The target is a VapC family toxin from a bacterial type II toxin-antitoxin system.

Target sequence: MKDRVLIDTDIVLLIQRGNVIATNYALDYIATFDRLSFTELTWYEIVRGYRISGVYQQLDTFESFCQNCDILSLDRKSLDCAANIYADLRKCGELIGEVDILIAGIAIANGMGVATGNVKHFARINGLHVENWAL

Starting minibinder: YIEKAAEAIRQNPNGVILLKKLLPMFKLQLEDVKNSEPKSEKDRKEKEKHIRELIGLIEMVEKILAEQ

Folding the sequences together gives this model.
């Protein structure tokens, strides 16, 4: 039984670069769930990188790819989930990066797991299903 | 590997559409990697591996799309 996941920024980048492992996971996922999912935070991180580099052809192809993905919003429900994650991690001294906490909040608010190459960070979050799409 | 996932995608219209969107991205990436300057022997070997993987991926995607 497969789980719905959103993919974090490092996995989207691996797919764009033709990484065979990440691409295979993505194709297998789509065969079951029809569409990849990621967050507006990931969209922002990738787009700002393209604007710095001035690679507008790559930006255009990325935007075309995005038209066939589910891009999840950072809403109040997601922020409430992220705030709970932050508090839990802060109390036990296991704090991770702000963007990772926000992505996890979106995932939990939508009943989804996270696909990442940085499992150690997301594994600290109780109740979050985590998959490694880089290995 | 990729071939098993590719077989499942052939019958999924959303998967075929996504492959259409990925193909130009892979081609642009291939050109970027070909034009990159490796800084070490390790980087050169990674560049060669990356090129081989992209070519194989592009060929597989092109084959699937041609079948549509």
């Amino acid at each position: 039984m497969k789980d719905r996941v959103l993919i974090d920024t490092d996995i989207v980048l691996l797919i764009q670069r033709g990484n065979v492992i990440a691409t295979n996971y993505a194709l297998d996922y789509i065969a079951t769930f029809d569409r990849l999912s990621f967050t507006e935070l990931t969209w922002y991180e990738i787009v700002r990188g393209y604007r710095i580099s001035g690679v507008y052809q790559q930006l255009d192809t990325f935007e075309s790819f995005c038209q066939n993905c589910d891009i999840l919003s950072l809403d109040r429900k997601s922020l409430d989930c992220a705030a709970n994650i932050y508090a839990d991690l802060r109390k036990c001294g296991e704090l991770i990066g702000e963007v990772d906490i926000l992505i996890a909040g979106i995932a939990i608010a939508n009943g989804m797991g996270v696909a990442t190459g940085n499992v150690k960070h997301f594994a600290r979050i109780n109740g979050l299903h985590v998959e490694n799409w880089a290995l | 590997y990729i071939e098993k996932a590719a077989e499942a995608i052939r019958q999924n219209p959303n998967g075929v559409i996504l492959l259409k969107k990925l193909l130009p991205m892979f081609k642009l990436q291939l050109e970027d990697v070909k034009n990159s300057e490796p800084k070490s022997e390790k980087d050169r070997k990674e560049k060669e591996k990356h090129i081989r993987e992209l070519i194989g991926l592009i060929e597989m995607v092109e084959k699937i799309l041609a079948e549509q």

All structures and binding effects here are computed predictions, not measurements, and they may be mistaken.

## Candidate 1

The first candidate changed binder Ala8 to Ile and Leu54 to Asp. Ala8 had grazed the target's Ala31, and Leu54 its Arg17 and Gly18. Predicted binding was sharply reduced, and the starting design remained the baseline.

Ile8 reached target Leu27 and Asp28, but binder Ile2 and Ala5 lost contacts, and Asp54 found no lasting partner. The extra bulk may have displaced the first helix, or the new charge may have disturbed a greasy spot.

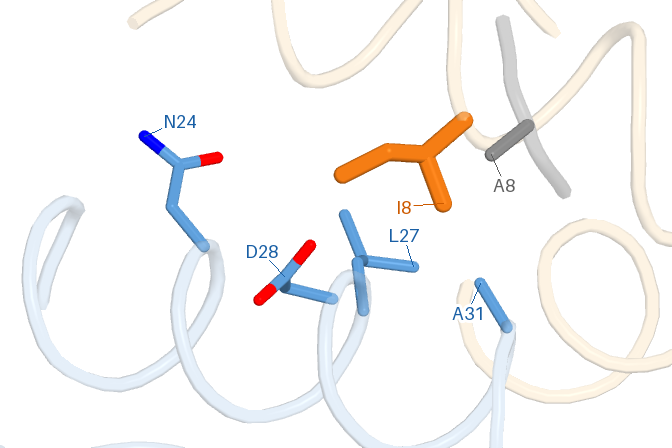
Ala8 to Ile near target Leu27, Asp28 and Ala31, with the old side chain gray, the new one orange and target residues blue. In every panel, a dashed line is a polar contact in that particular model; only those that persist from model to model count as bonds in the text.

## Candidate 2

Binder Pro24, which rested on target Thr61, went to Ser, and Leu57, which lay against target Gly18 and Thr23, went to Tyr. This version was predicted to bind more weakly and was dropped.

Ser24 only brushed Thr61. Tyr57 hydrogen-bonded to the target's Asn24 and Val20 backbone but left Gly18. The polar gains perhaps failed to repay the lost packing, though either mutation could be responsible.

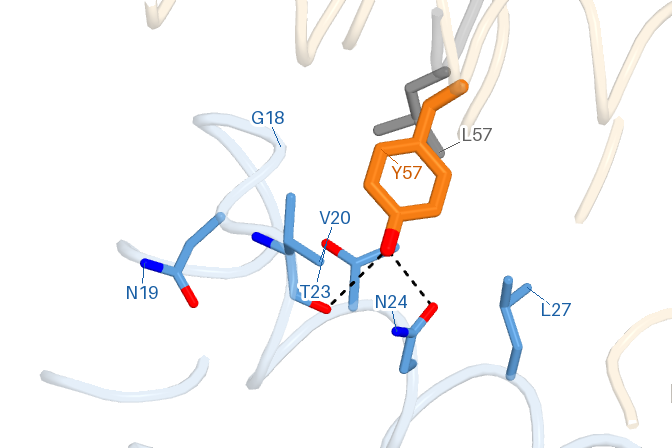
Leu57 to Tyr beside target Gly18, Val20, Thr23 and Asn24.

## Candidate 3

Next came Leu19 to Val and Lys21 to Gln. Binder Leu19 had touched target Leu27, while Lys21 had hydrogen-bonded to target Ser64 and Gln67 and leaned on Phe65 and Asn68. Predicted binding was essentially unchanged, so the baseline stayed.

Val19 hardly reached Leu27, but Gln21 kept the Ser64 bond and the Phe65 contact, which may have been enough.

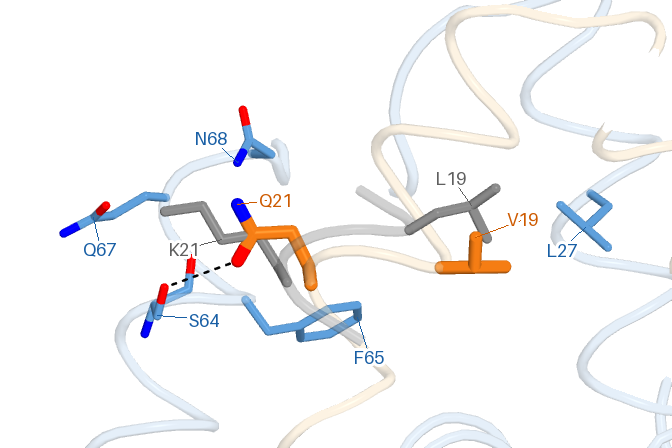
Lys21 to Gln and Leu19 to Val, with target Leu27, Ser64, Phe65, Gln67 and Asn68.

## Candidate 4

In the loop after the binder's first helix, Asn12 went to Ser. The asparagine had hydrogen-bonded to target Asp34 and the backbone of Ile30. Predicted binding improved, and this became the baseline.

Ser12 kept only the Asp34 bond, but nearby binder Asn14 gained hydrogen bonds to target Asn68 and the Asp34 backbone. The shorter side chain probably let the loop and the start of the second helix settle more comfortably.

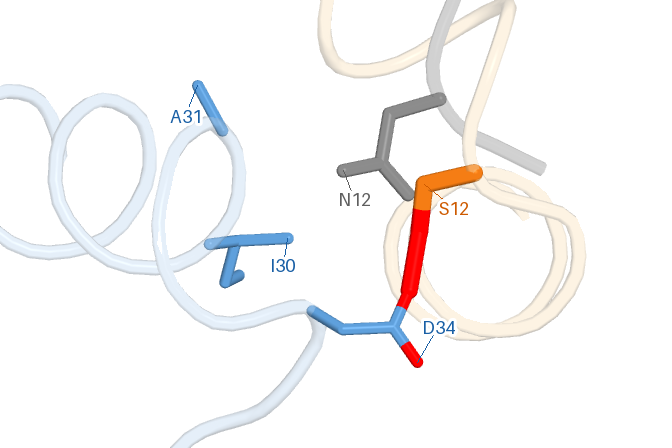
Asn12 to Ser near target Ile30, Ala31 and Asp34.

## Candidate 5

This candidate paired Leu18 to Gln with Asp32 to Asn. Binder Leu18 had nestled among target Ile30, Arg35, Phe65 and Asn68, and Asp32 had hydrogen-bonded to target Gln58. The pair made no real difference to predicted binding and was not kept.

Gln18 held the same neighbors and bonded to the backbone of target Asp34, Leu36 and Asn68, while Asn32 drifted from Gln58. Burying an amide means stripping away its water, a cost the new bonds may merely have covered.

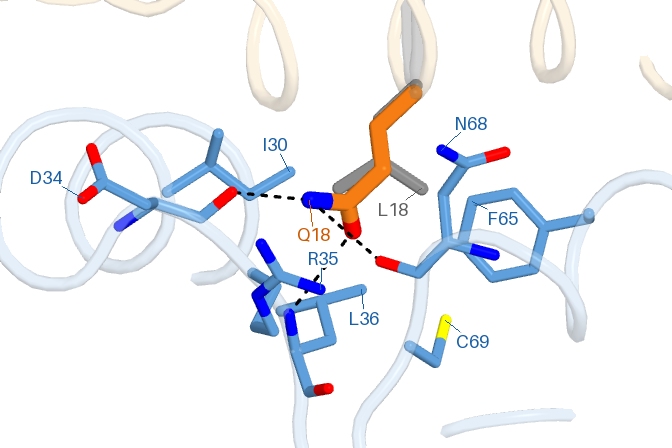
Leu18 to Gln among target Ile30, Asp34, Arg35, Leu36, Phe65 and Asn68.

## Candidate 6

Binder Leu28, on the second helix against target Gln57, went to Phe. Predicted binding held steady, as did the baseline.

The ring lay against Gln58 instead. Trading one polar neighbor for another apparently gave the larger side chain little more to bury.

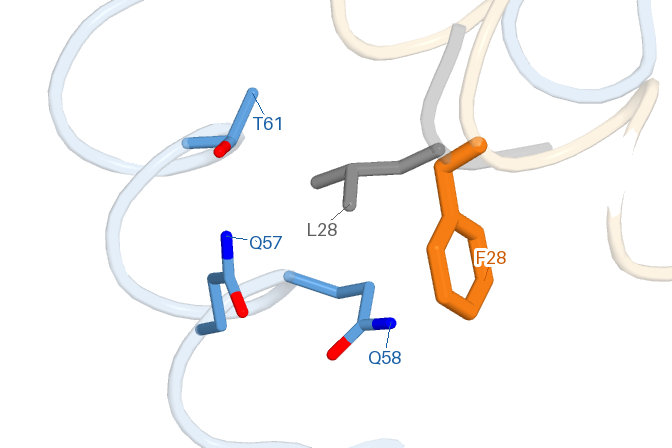
Leu28 to Phe near target Gln57, Gln58 and Thr61.

## Candidate 7

Two more second-helix residues changed, Leu22 to Ile and Asp32 to Ile. They had touched target Phe65 and hydrogen-bonded to target Gln58, respectively. The result was predicted to bind more tightly, and both mutations entered the baseline.

Ile22 stayed on Phe65, Ile32 packed against Gln58, and binder Met60 reached target Leu27. The branched side chain may fit Phe65 better, or Gln58 may offer more as a packing surface than as a bonding partner. Neither mutation was tested alone.

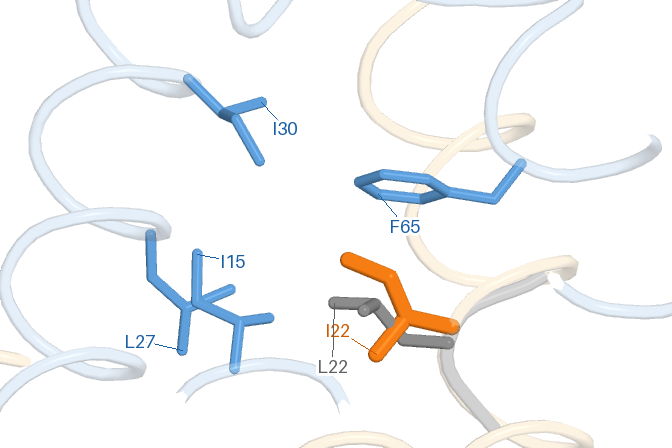
Leu22 to Ile beside target Leu27, Ile30 and Phe65.

## Candidate 8

At the binder's N-terminus, Tyr1 went to Leu and Ile2 to Ser. By now both only skimmed target Asn24, with Ile2 also brushing Leu27. Predicted binding was improved, and the pair was carried forward.

Leu1 settled onto target Leu27 and Asp28, while Ser2 made no consistent contact. One well-placed hydrophobic residue with a water-friendly neighbor plausibly suited this end better than two loosely placed ones.

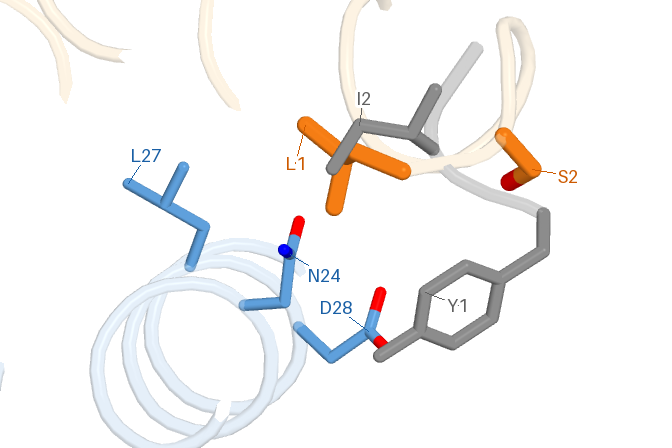
Tyr1 to Leu and Ile2 to Ser near target Asn24, Leu27 and Asp28, with the old binder laid onto the new pose.

## Candidate 9

Binder Gly15, at the fringe of target Ile30 and Asp34, went to Ala, and binder Lys27, which had no regular target partner, went to Arg. Predicted binding stayed level, and neither was adopted.

Ala15 remained marginal and Arg27 stayed off the target, as might be expected of mild substitutions outside the main contact area.

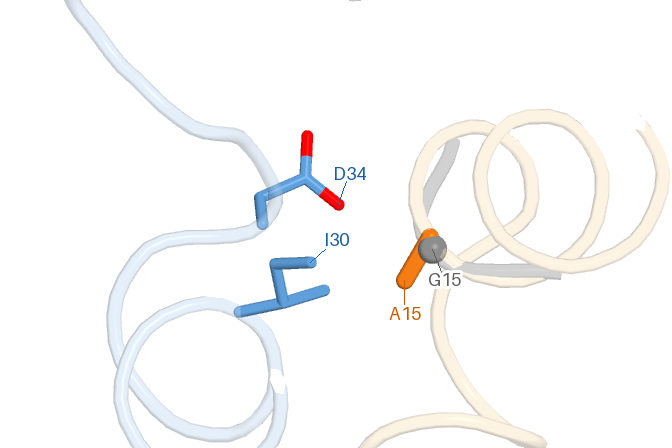
Gly15 to Ala near target Ile30 and Asp34.

## Candidate 10

Here the mutations were Asn14 to Gln and Gln29 to Glu. Binder Asn14 had bonded to target Asp34 and Asn68 and touched Arg35, while Gln29 had touched target Arg17 and bonded to Gln58. With predicted binding about the same, the baseline stood.

Both new residues kept their arginine contacts but lost the hydrogen bonds. Those bonds may be worth little, or binder Leu18's new packing with target Arg35 and Leu36 may have compensated.

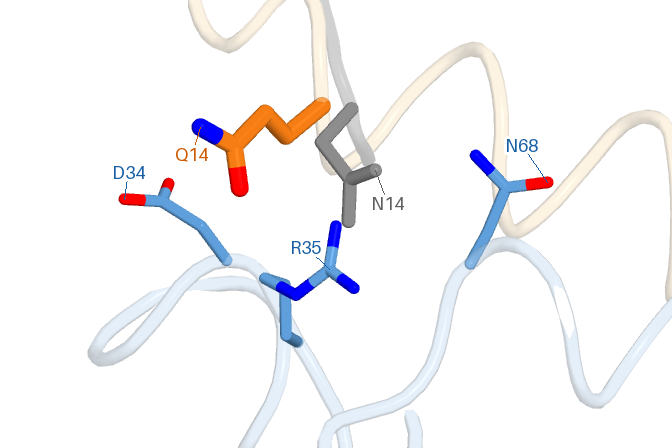
Asn14 to Gln beside target Asp34, Arg35 and Asn68.

## Candidate 11

On the binder's third helix, Glu53 went to Leu and Leu57 to Asn. Both had touched target Val20, and Leu57 also covered Gly18 and Thr23. Predicted binding was reduced, and the candidate was set aside.

Leu53 stayed on Val20. Asn57 left it, hydrogen-bonding to Thr23 and the Gly18 backbone. As with tyrosine, polar bonds seemed a poor substitute for leucine's fit, although position 57 again did not change alone.

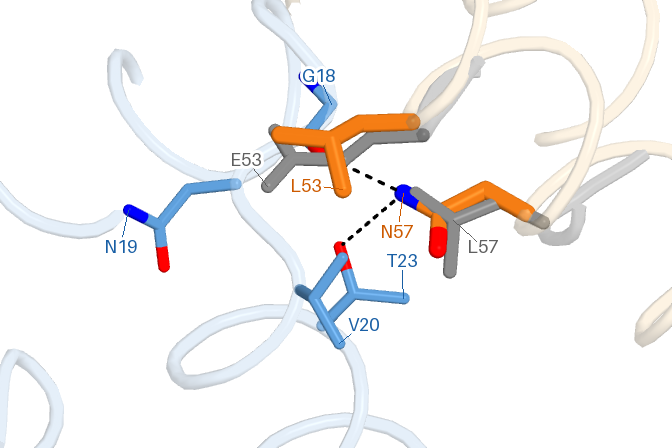
Leu57 to Asn and Glu53 to Leu near target Gly18, Val20 and Thr23.

## Candidate 12

Binder Leu19, in contact with target Leu27, went to Phe. This design was predicted to bind much more weakly and was discarded.

Phe19 spread across target Thr23, Leu27 and Ile30, but binder Leu1 lost Leu27 and Asp28, and Ala8 lost Ala31. The ring probably acted as a wedge, shifting the first helix out of place.

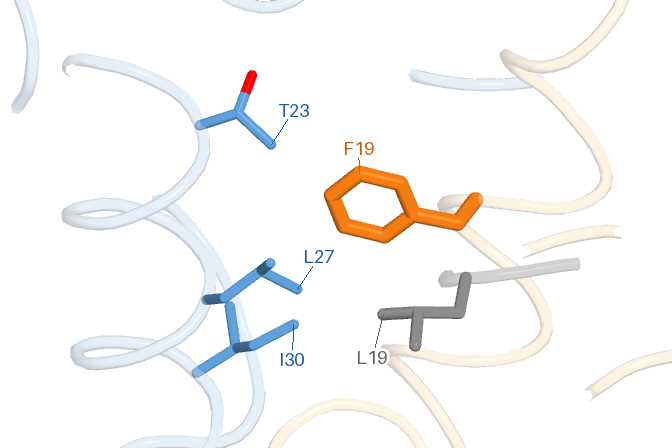
Leu19 to Phe against target Thr23, Leu27 and Ile30.

## Candidate 13

Asn14 to Gln was combined with Gly15 to Ala. Binder Asn14 had bridged target Asp34 and Asn68, and Gly15 had lightly touched Ile30 and Asp34. Predicted binding showed no clear change, leaving the baseline in place.

Gln14 hydrogen-bonded to target Arg35 instead, and Ala15 stayed peripheral. This again suggested that Asn14's particular bonds were replaceable.

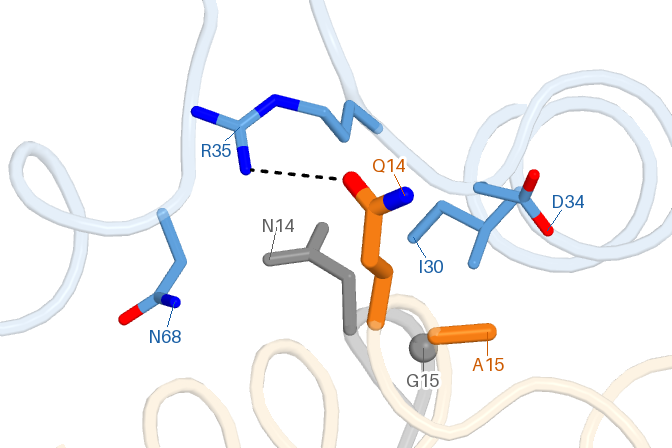
Asn14 to Gln and Gly15 to Ala, with target Ile30, Asp34, Arg35 and Asn68.

## Candidate 14

Binder Ile17, which leaned on target Asn68, went to Glu. The effect on predicted binding was negligible, and the mutation was not retained.

Glu17 scarcely met Asn68. The position likely sits at the rim, where a charge can stay in water.

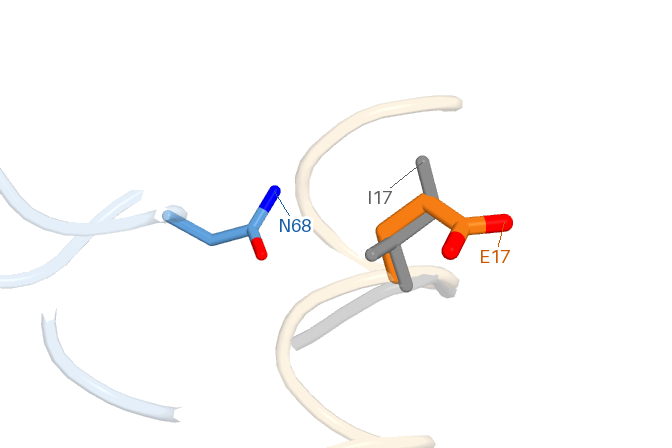
Ile17 to Glu beside target Asn68.

## Candidate 15

This candidate returned Ser12 to Asn and changed Lys21 to Met. Binder Ser12 had bonded to target Asp34, while Lys21 had bonded to target Ser64, Gln67 and Asn68 and lain along Phe65. Predicted binding fell steeply, so both were rejected.

Asn12 still bonded to Asp34, but binder Asn14 lost its bonds to Asn68. Met21 touched Ser64 and Phe65 without hydrogen bonding, unlike the glutamine tolerated earlier. Undoing a favorable mutation probably hurt, and losing the polar tip at 21 may have added to it.

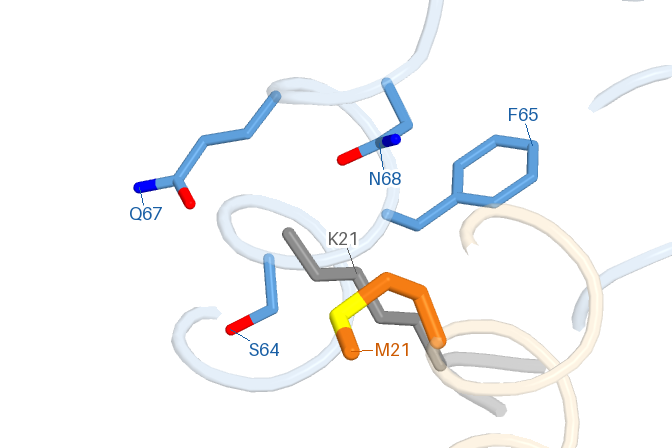
Lys21 to Met near target Ser64, Phe65, Gln67 and Asn68.

## Candidate 16

Binder Leu1, resting on target Leu27 and Asp28, went to Met. Predicted binding was comparable, and leucine stayed.

Met1 kept only Leu27, suggesting that this hydrophobic contact was the more useful one.

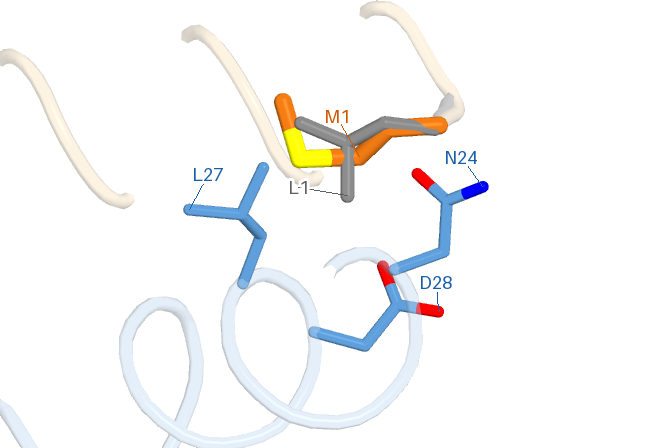
Leu1 to Met near target Asn24, Leu27 and Asp28.

## Candidate 17

Binder Leu19, target Leu27's neighbor, went to His. A large reduction in predicted binding followed, and the baseline was kept.

His19 touched target Leu27 and Ile30, while binder Ile9 lost both. As with phenylalanine, a ring seemed to crowd the first helix, this time also putting polar atoms into a hydrophobic patch.

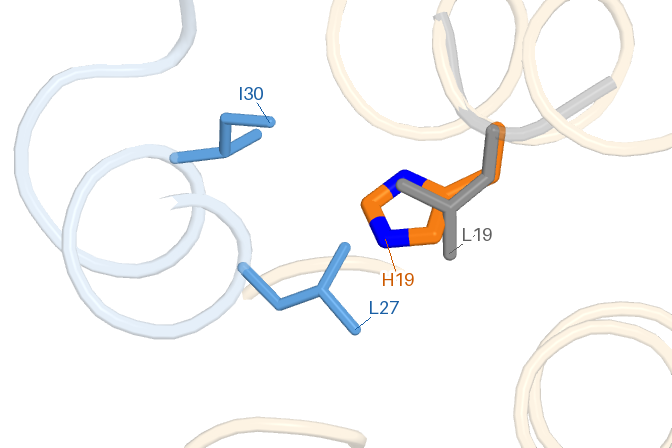
Leu19 to His against target Leu27 and Ile30.

## Candidate 18

Binder Lys4, which had no stable target contact, went to Glu, and Glu53, beside target Val20, went to Asp. Predicted binding was effectively unchanged, and neither was carried forward.

Glu4 stayed clear of the target and Asp53 still reached Val20, so the interface apparently had little to respond to.

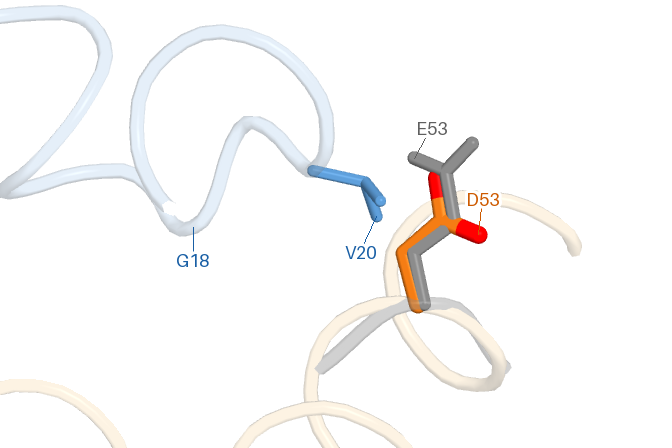
Glu53 to Asp near target Gly18 and Val20.

## What this target wants

The best design was candidate 8, carrying Tyr1 to Leu, Ile2 to Ser, Asn12 to Ser, Leu22 to Ile and Asp32 to Ile. It was predicted to bind far more tightly than the start, with a confidently modelled interface.

Final sequence: LSEKAAEAIRQSPNGVILLKKILPMFKLQLEIVKNSEPKSEKDRKEKEKHIRELIGLIEMVEKILAEQ

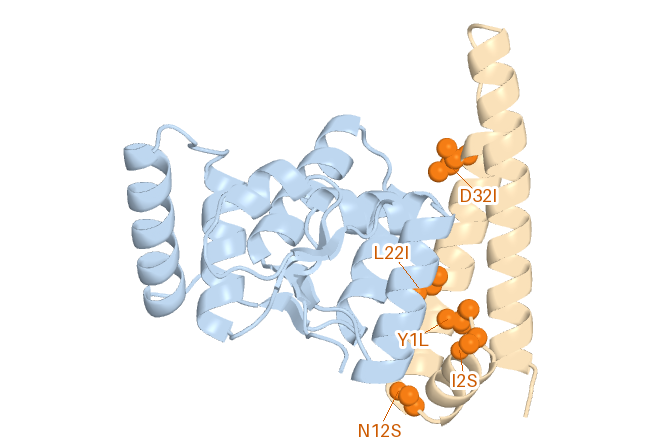
The final complex, with the target pale blue, the binder pale orange and side chains that differ from the start as orange spheres.

The predictions favor aliphatic side chains over the target's Leu27, Ile30 and Phe65, supplied by binder Leu1, Ile9, Leu18, Leu19 and Ile22, along with Met25 and Met60, which were never varied. Methionine also served at position 1, and glutamine at 18, where it found backbone partners. Position 19 tolerated valine but fared badly with either ring. Leucine looked best at 57, over target Gly18, Val20 and Thr23, and isoleucine at 32, against target Gln58, although both positions were only changed alongside others.

Around that core, the predictions favor a small serine at binder position 12, facing target Asp34, and a hydrogen-bonding side chain at 21, facing target Ser64. Binder positions 4, 14, 15, 17, 27 and 28 accepted the substitutions tried. They argue against crowding the first helix and against pairing a bulkier residue at 8 with a charge at 54. Extra contacts at a mutated residue were often no gain in predicted binding, especially when its neighbors lost theirs.